Minibinder variants against an ArsR family regulator

A tryptophan on a helix is the most distinctive residue of this site on the target, an ArsR family transcriptional regulator from Aquificota. The site also takes in a second helix and nearby strands and loops. The binder is a helical miniprotein of 84 residues. All structures here are predicted, and every change in binding is a computational model's judgement of them, not a measurement.

Target sequence: MMEEQTFENNRWQDEEFLEENADLLKALAHPSRLKIIGFLSSGKKCVKHIWEALDLPQPNVSQHLSVLRNKGILGYKREGSIVCYYIKNKKALEIYKLLLKED

Starting binder: SEDERLQRLIFKAIDILFDELVKEGKITAKEGKLLAEFAKKLIRAYVAANGGRVPTDAELRFEFDFAFGPENAERVIKIYRRLQ

In silico complex, binder last:
């Protein structure tokens, strides 16, 4: 019986691919980090705006930004003397957009 | 209290940092004022969330780094240490 190759998928055995995407999902697996991704989905935001919009200033926000930044999900750029963040990993943004869709 | 004294020294260090950045031409005077006020809001919020305790040097460096970058975090820590 010819097994259907109805889709091109030979990455399920690619350990590097699996580890990288599992790490991405772990980094997104927190309500505060999803909220940060959602706020940044409209574009770059400087840290002052992030703190203000997310009704912060809890120490946990810096830790969540650190997780997202260290995993390469957020990029950052100093503009003058303040840091601004943007979504660097396009997969993270696409995952967020998928979560917005109704089933 | 000691925490209130240290908080005032942190605020003074913040003012000094942003005044230096203005004098160096890295930011305008208006930007320096706005950024100093934002930095103080971050510290007040940290203190409120931690029952009145000021951040340690390591905690201050961490918070400052993610808002203002590692160079400015080191600068504010050096100024703060000199004020003590």
């Amino acid at each position: 019986m010819m097994e259907e190759q109805t889709f091109e998928n030979n990455r399920w055995q690619d350990e590097e691919f699996l580890e990288e995407n599992a790490d991405l999902l772990k980094a997104l697996a927190h309500p505060s980090r999803l909220k940060i991704i959602g706020f940044l989905s409209s574009g770059k935001k400087c840290v002052k705006h992030i703190w203000e919009a997310l009704d912060l200033p809890q120490p946990n926000v810096s830790q969540h930004l650190s997780v997202l930044r260290n995993k390469g999900i957020l990029g950052y750029k100093r503009e003058g003397s303040i840091v601004c963040y943007y979504i660097k990993n396009k997969k993270a943004l696409e995952i967020y957009k998928l979560l917005l869709k109704e089933d | 209290s000691e925490d209130e004294r240290l908080q005032r020294l942190i605020f003074k260090a913040i003012d000094i940092l942003f005044d230096e950045l203005v004098k160096e031409g890295k930011i305008t005077a208006k930007e320096g004022k706005l950024l100093a006020e934002f930095a103080k809001k971050l510290i007040r919020a940290y203190v409120a969330a931690n029952g009145g305790r000021v951040p340690t040097d390591a905690e201050l460096r961490f918070e400052f780094d993610f808002a203002f970058g590692p160079e400015n975090a080191e600068r504010v820590i050096k100024i703060y240490r000199r004020l003590q």

At the start, binder helix 2 lays L35, F38, L42 and A49 against the target, with F38 and L42 meeting the tryptophan, W51. Binder helix 3 contributes F62, E63, F66, A67 and F68, and E71 in helix 4 forms a salt bridge with target R78. Each design is made from, and compared with, the best one so far, called the template.

With F66D, the predicted complex seems far more loosely bound. In the template, F66 on helix 3 rests against target S66 and R69 and makes a backbone hydrogen bond to Y85. With aspartate, the binder has no reliable placement. Partly burying a charge probably costs more than the nearby arginine can repay.

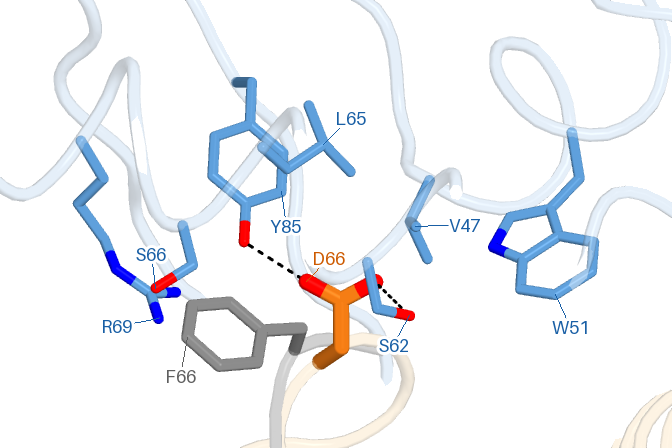
F66D with target V47, W51, S62, L65, S66, R69 and Y85, showing the old side chain in gray, the new one in orange and target residues in blue. The close-ups each come from a single predicted structure, whose polar contacts are dashed; the text counts only contacts that most of the models share.

I'd call L42F a predicted loser for binding the target. The helix 2 leucine lies against target W51, and the phenylalanine design does not settle into a clear pose. Pairing two aromatic rings can look attractive, but a rigid ring may not fit the space beside this tryptophan.

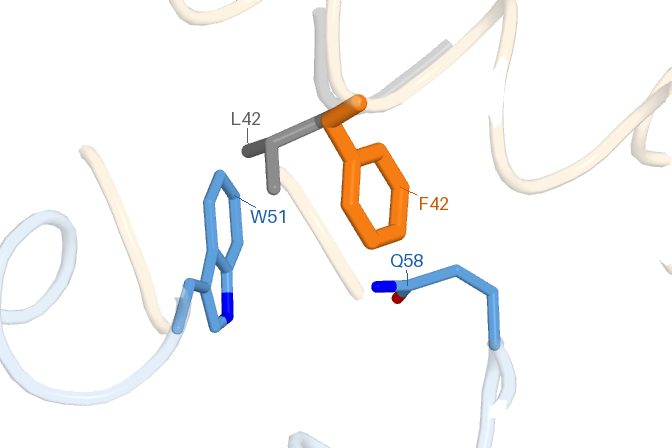
L42F beside target W51 and Q58.

Following F38W, computed affinity for the target decreases relative to the template. F38, also on helix 2, sits among target V47, K48, W51 and I82, a largely nonpolar patch that suits a phenyl ring. The larger indole may crowd it, though the modelled complex is too uncertain to show how.

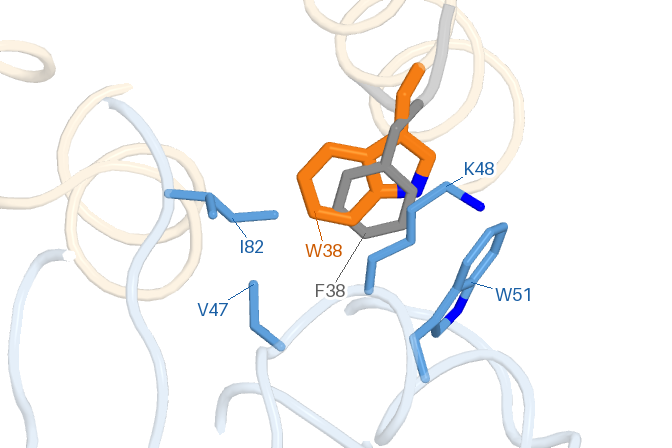
F38W among target V47, K48, W51 and I82.

With Y46W in place, predicted binding is stronger than for the template. The helix 2 tyrosine only grazes target P59, and the tryptophan makes no consistent contact with the target, so the contacts do not explain the gain. Y46W is carried forward.

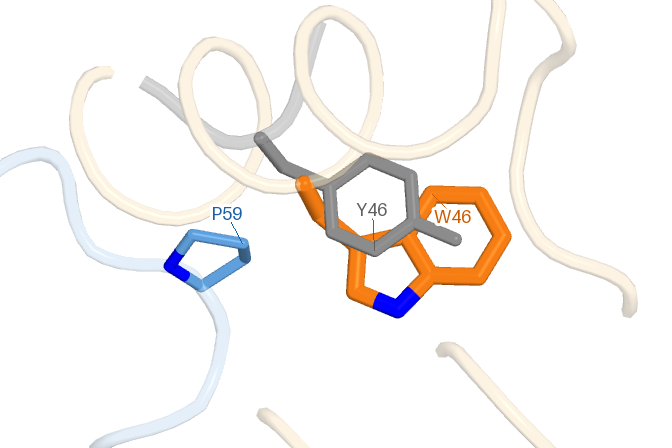
Y46W with target P59.

Introducing K41I is expected to lower binding sharply. In the current template, K41 on helix 2 leans on target W51, while the isoleucine design cannot be placed with confidence. Lysine's long, flexible chain can lie along an aromatic ring with its charge still exposed, which a short, branched side chain probably cannot imitate.

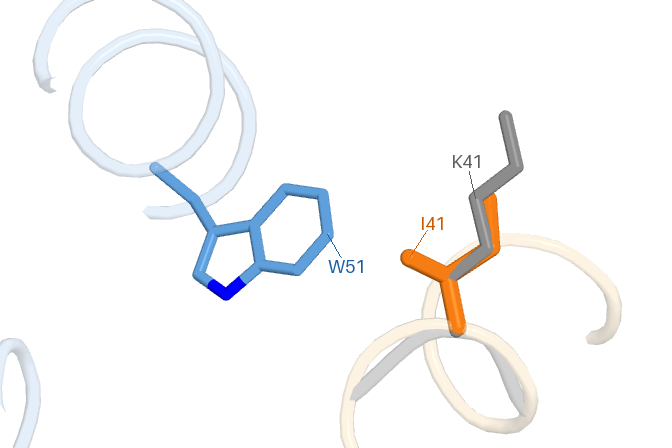
K41I near target W51, with the variant laid onto the template's pose.

If A67M goes ahead, the template is predicted to remain the better binder. A67 on helix 3 touches target V47, and its backbone hydrogen bonds to the backbone of target V83. Methionine keeps both interactions, so no lost contact accounts for the result. Its extra bulk may strain a close approach between the two chains.

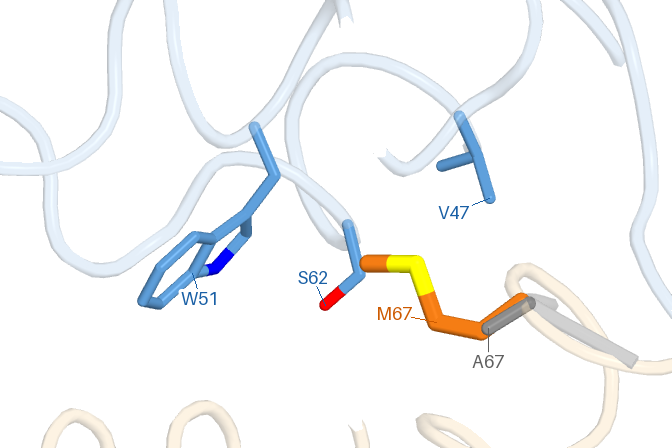
A67M with target V47, W51 and S62.

With A67L, the modelled complex seems much more loosely bound. Alanine's contacts with target V47 and V83 give way to an uncertain pose. Leucine is branched and less adaptable than methionine, so its larger penalty fits the idea that this position has little spare room.

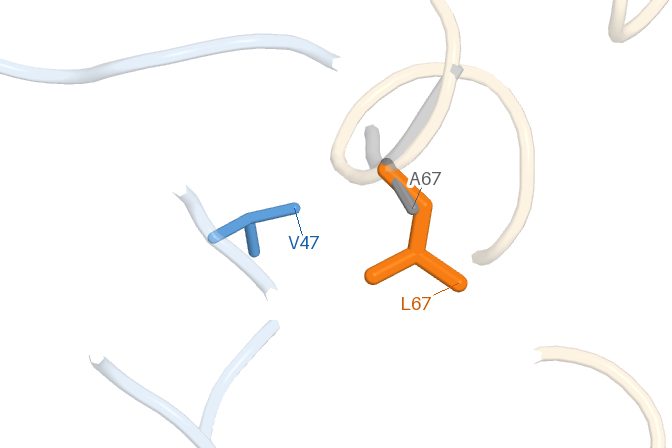
A67L next to target V47.

On the prediction, I'd call E63R a loser by a wide margin. The helix 3 glutamate hydrogen bonds to target S62, and no dependable complex emerges with arginine. Its side chain cannot accept a hydrogen bond as a carboxylate does, and it brings positive charge to a site that already carries K48, R69 and R78. Either could contribute.

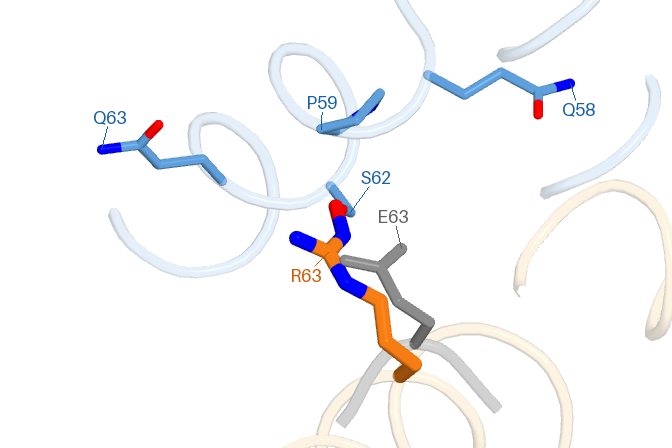
E63R with target Q58, P59, S62 and Q63.

Following F62Y, predicted affinity falls far below the template's. F62 on helix 3 covers S62, Q63 and S66 along a target helix, whereas the tyrosine design has no well-defined pose. Only a hydroxyl is added, which suggests that the ring tip accommodates extra size or polarity poorly, despite its polar neighbours.

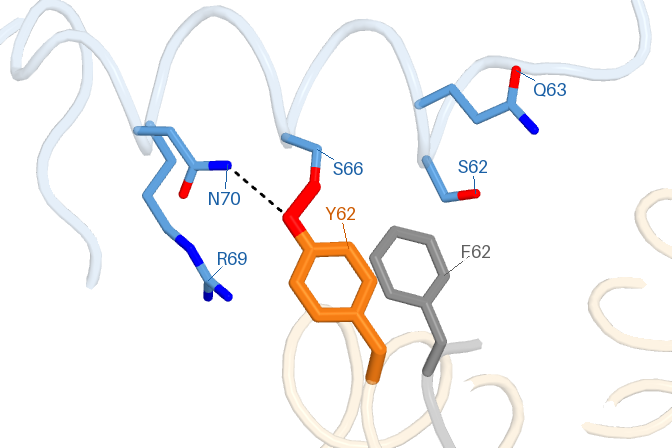
F62Y with target S62, Q63, S66, R69 and N70.

With K41F+A67Q in place, computed binding is far weaker than for the template. The edits replace the lysine against target W51 and the alanine against target V47 and V83, leaving the binder's placement in doubt. Both positions have already responded badly to substitution, and the loss cannot be assigned to either edit alone.

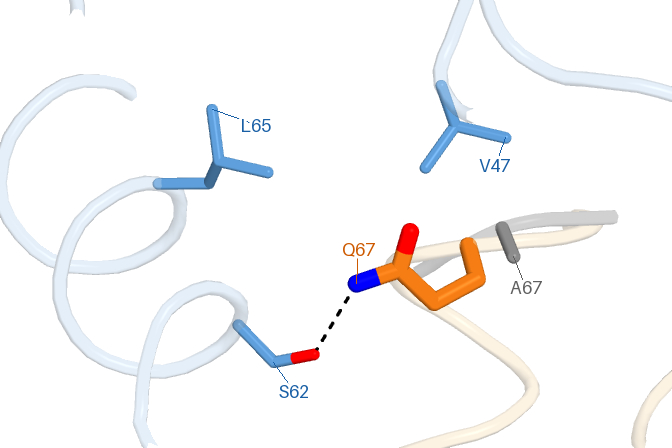
A67Q with target V47, S62 and L65.

Introducing F66I is predicted to raise binding. In this template, F66 contacts target S62, L65, R69 and Y85. Isoleucine sits against S62, L65 and S66 and preserves the backbone hydrogen bond to Y85. A compact hydrophobic group seems to fit this helix face better than a ring, while supplying the nonpolar surface that aspartate lacks. F66I joins the template.

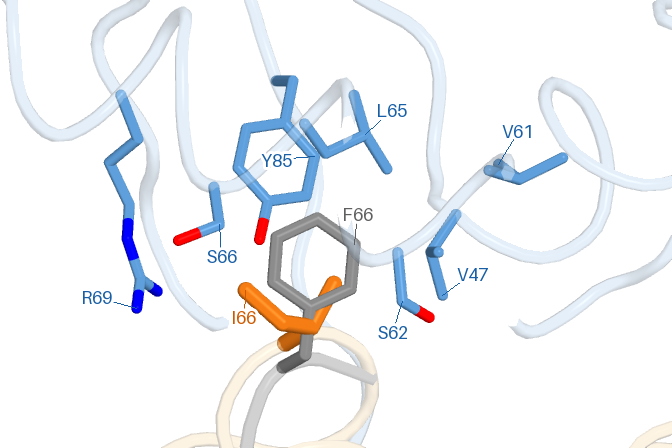
F66I among target V47, V61, S62, L65, S66, R69 and Y85.

If N50L goes ahead, the template is expected to be by far the better binder. N50 on helix 2 only brushes target P59, yet the leucine design yields no trustworthy pose. So light a contact does not explain the loss. The asparagine may matter to the binder's own shape near the end of the helix.

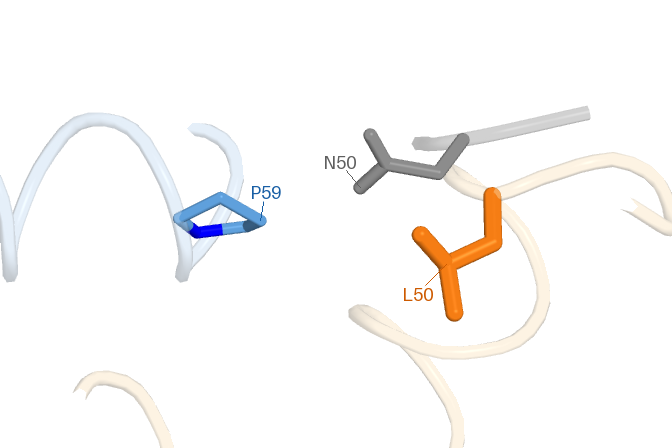
N50L near target P59, with the variant laid onto the template's pose.

With L34E+L42M, the predicted complex seems more tightly bound. Both edits are on helix 2, where neither leucine nor glutamate at position 34 keeps a contact with the target. In this template L42 no longer holds one either, but M42 reaches target W51. A flexible thioether may follow the indole surface where phenylalanine cannot, though neither edit is tested alone and E34 could contribute. Both are carried forward.

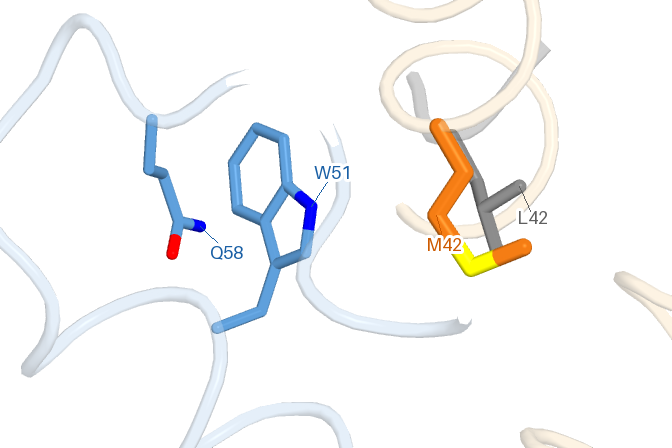
L42M beside target W51 and Q58.

I'd call F38A a heavy loser for predicted binding. The template's F38 spans target V47, K48 and W51, and cutting it back to a methyl group leaves no convincing pose, probably because that patch goes uncovered. Together with F38W, this points to a space of about phenylalanine's size.

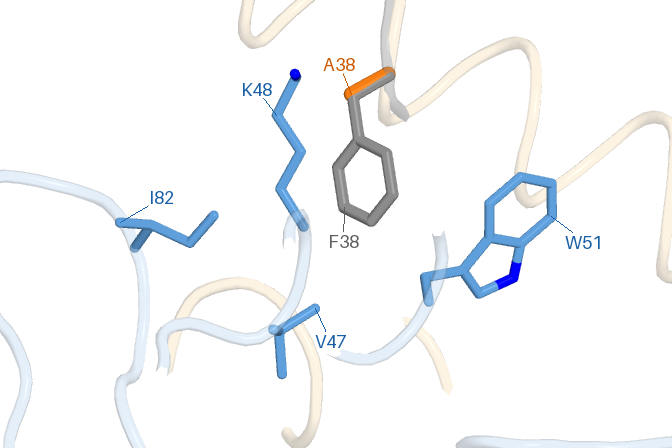
F38A with target V47, K48, W51 and I82, with the variant laid onto the template's pose.

Following I66F, computed affinity decreases greatly relative to the template. The restored phenylalanine keeps target L65, S66 and the backbone hydrogen bond to Y85, but trades S62 for R69. Binder F68 also loses its contact with target I82. The ring may shift how helix 3 sits, and the result agrees with the earlier preference for isoleucine.

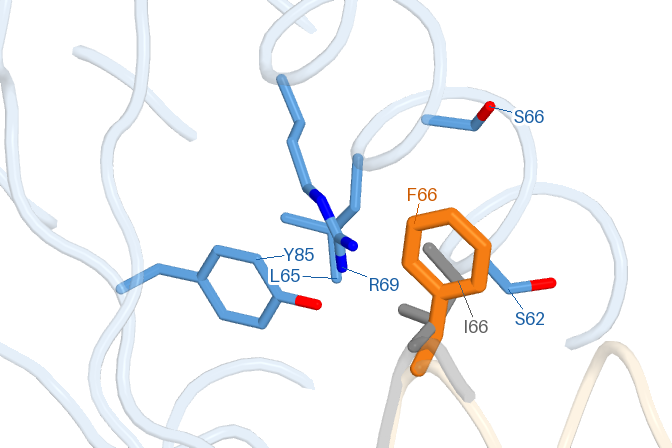
I66F with target S62, L65, S66, R69 and Y85.

With F62Y in place on the updated template, predicted binding is weaker. This time the tyrosine can be placed: it touches target S66 and hydrogen bonds to it, but gives up phenylalanine's contacts with S62 and Q63. The new hydrogen bond apparently does not make up for that broader packing.

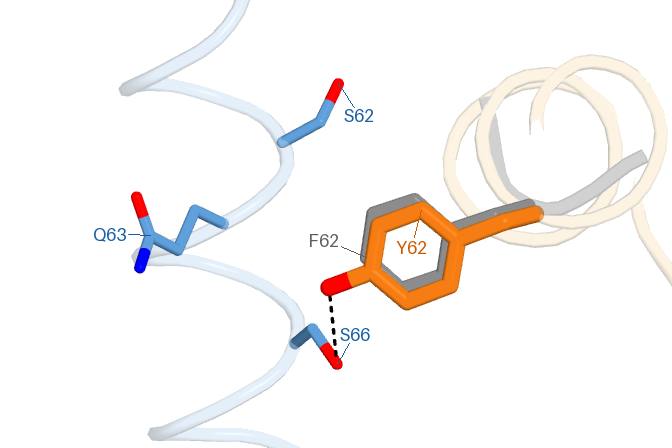
F62Y with target S62, Q63 and S66.

Introducing L21N is expected to raise binding. L21 on helix 1 makes only glancing contact with S81 in a target loop, whereas asparagine hydrogen bonds to it. Binder F18 and L35 also gain contacts with S81, so the amide may help seat this loop. Binder K26 comes near target R78, a potentially repulsive pairing that does not cancel the gain. L21N enters the template.

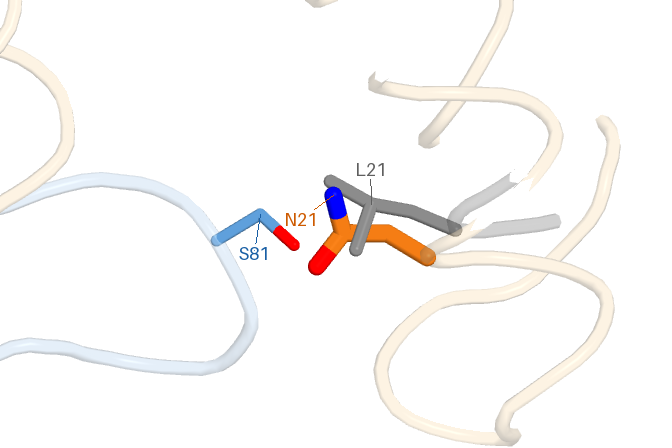
L21N next to target S81.

If L35F goes ahead, the template is predicted to be roughly matched as a binder. Either side chain at this helix 2 position lies against target S81 and I82. Binder K41 gains a contact with target W51, and binder N72 a hydrogen bond to the S81 backbone, but these bring no clear benefit. The template keeps L35.

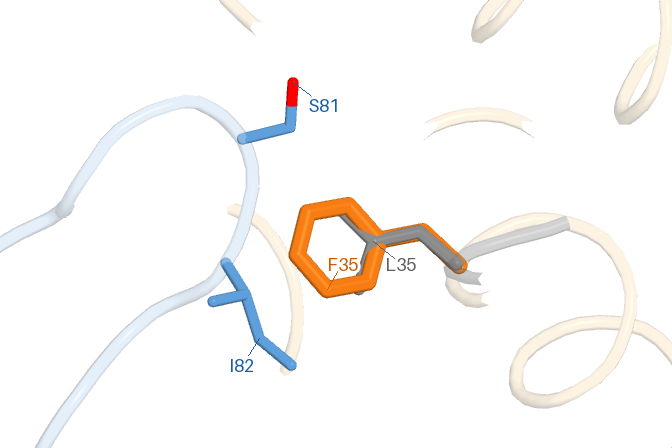
L35F with target S81 and I82.

The best design in the series carries L21N+L34E+L42M+Y46W+F66I. Its predicted binding is far better than that of the start, and its interface is modelled with confidence.

Final binder: SEDERLQRLIFKAIDILFDENVKEGKITAKEGKELAEFAKKMIRAWVAANGGRVPTDAELRFEFDIAFGPENAERVIKIYRRLQ

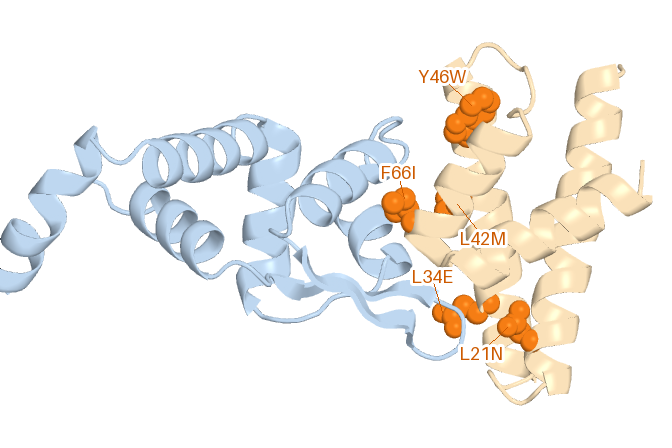
The whole final complex, with the target in pale blue, the binder in pale orange and side chains that differ from the start as orange spheres.

Against this target, the predictions favor closely sized nonpolar side chains on binder helices 2 and 3. On helix 2, that means phenylalanine at 38 over target V47, K48 and W51, and methionine at 42 against W51, the latter supported only in combination with E34. On helix 3, they favor phenylalanine at 62 and isoleucine at 66 along the target helix bearing S62 and S66, with a small alanine at 67 where the backbone pairs with target V83. Binder position 35 accepts leucine or phenylalanine.

The favored polar contacts run from binder E63 to target S62 and from binder N21 to target S81. The final model also has salt bridges from binder D65 and E71 to target R69 and R78 respectively, though no edit tests them. Binder K41 is best retained, and W46 and N50 are preferred for reasons the contacts leave open. The predictions disfavor added bulk at 67, tryptophan or alanine at 38, phenylalanine at 42, a ring hydroxyl at 62, charge reversal at 63, and aspartate or phenylalanine at 66.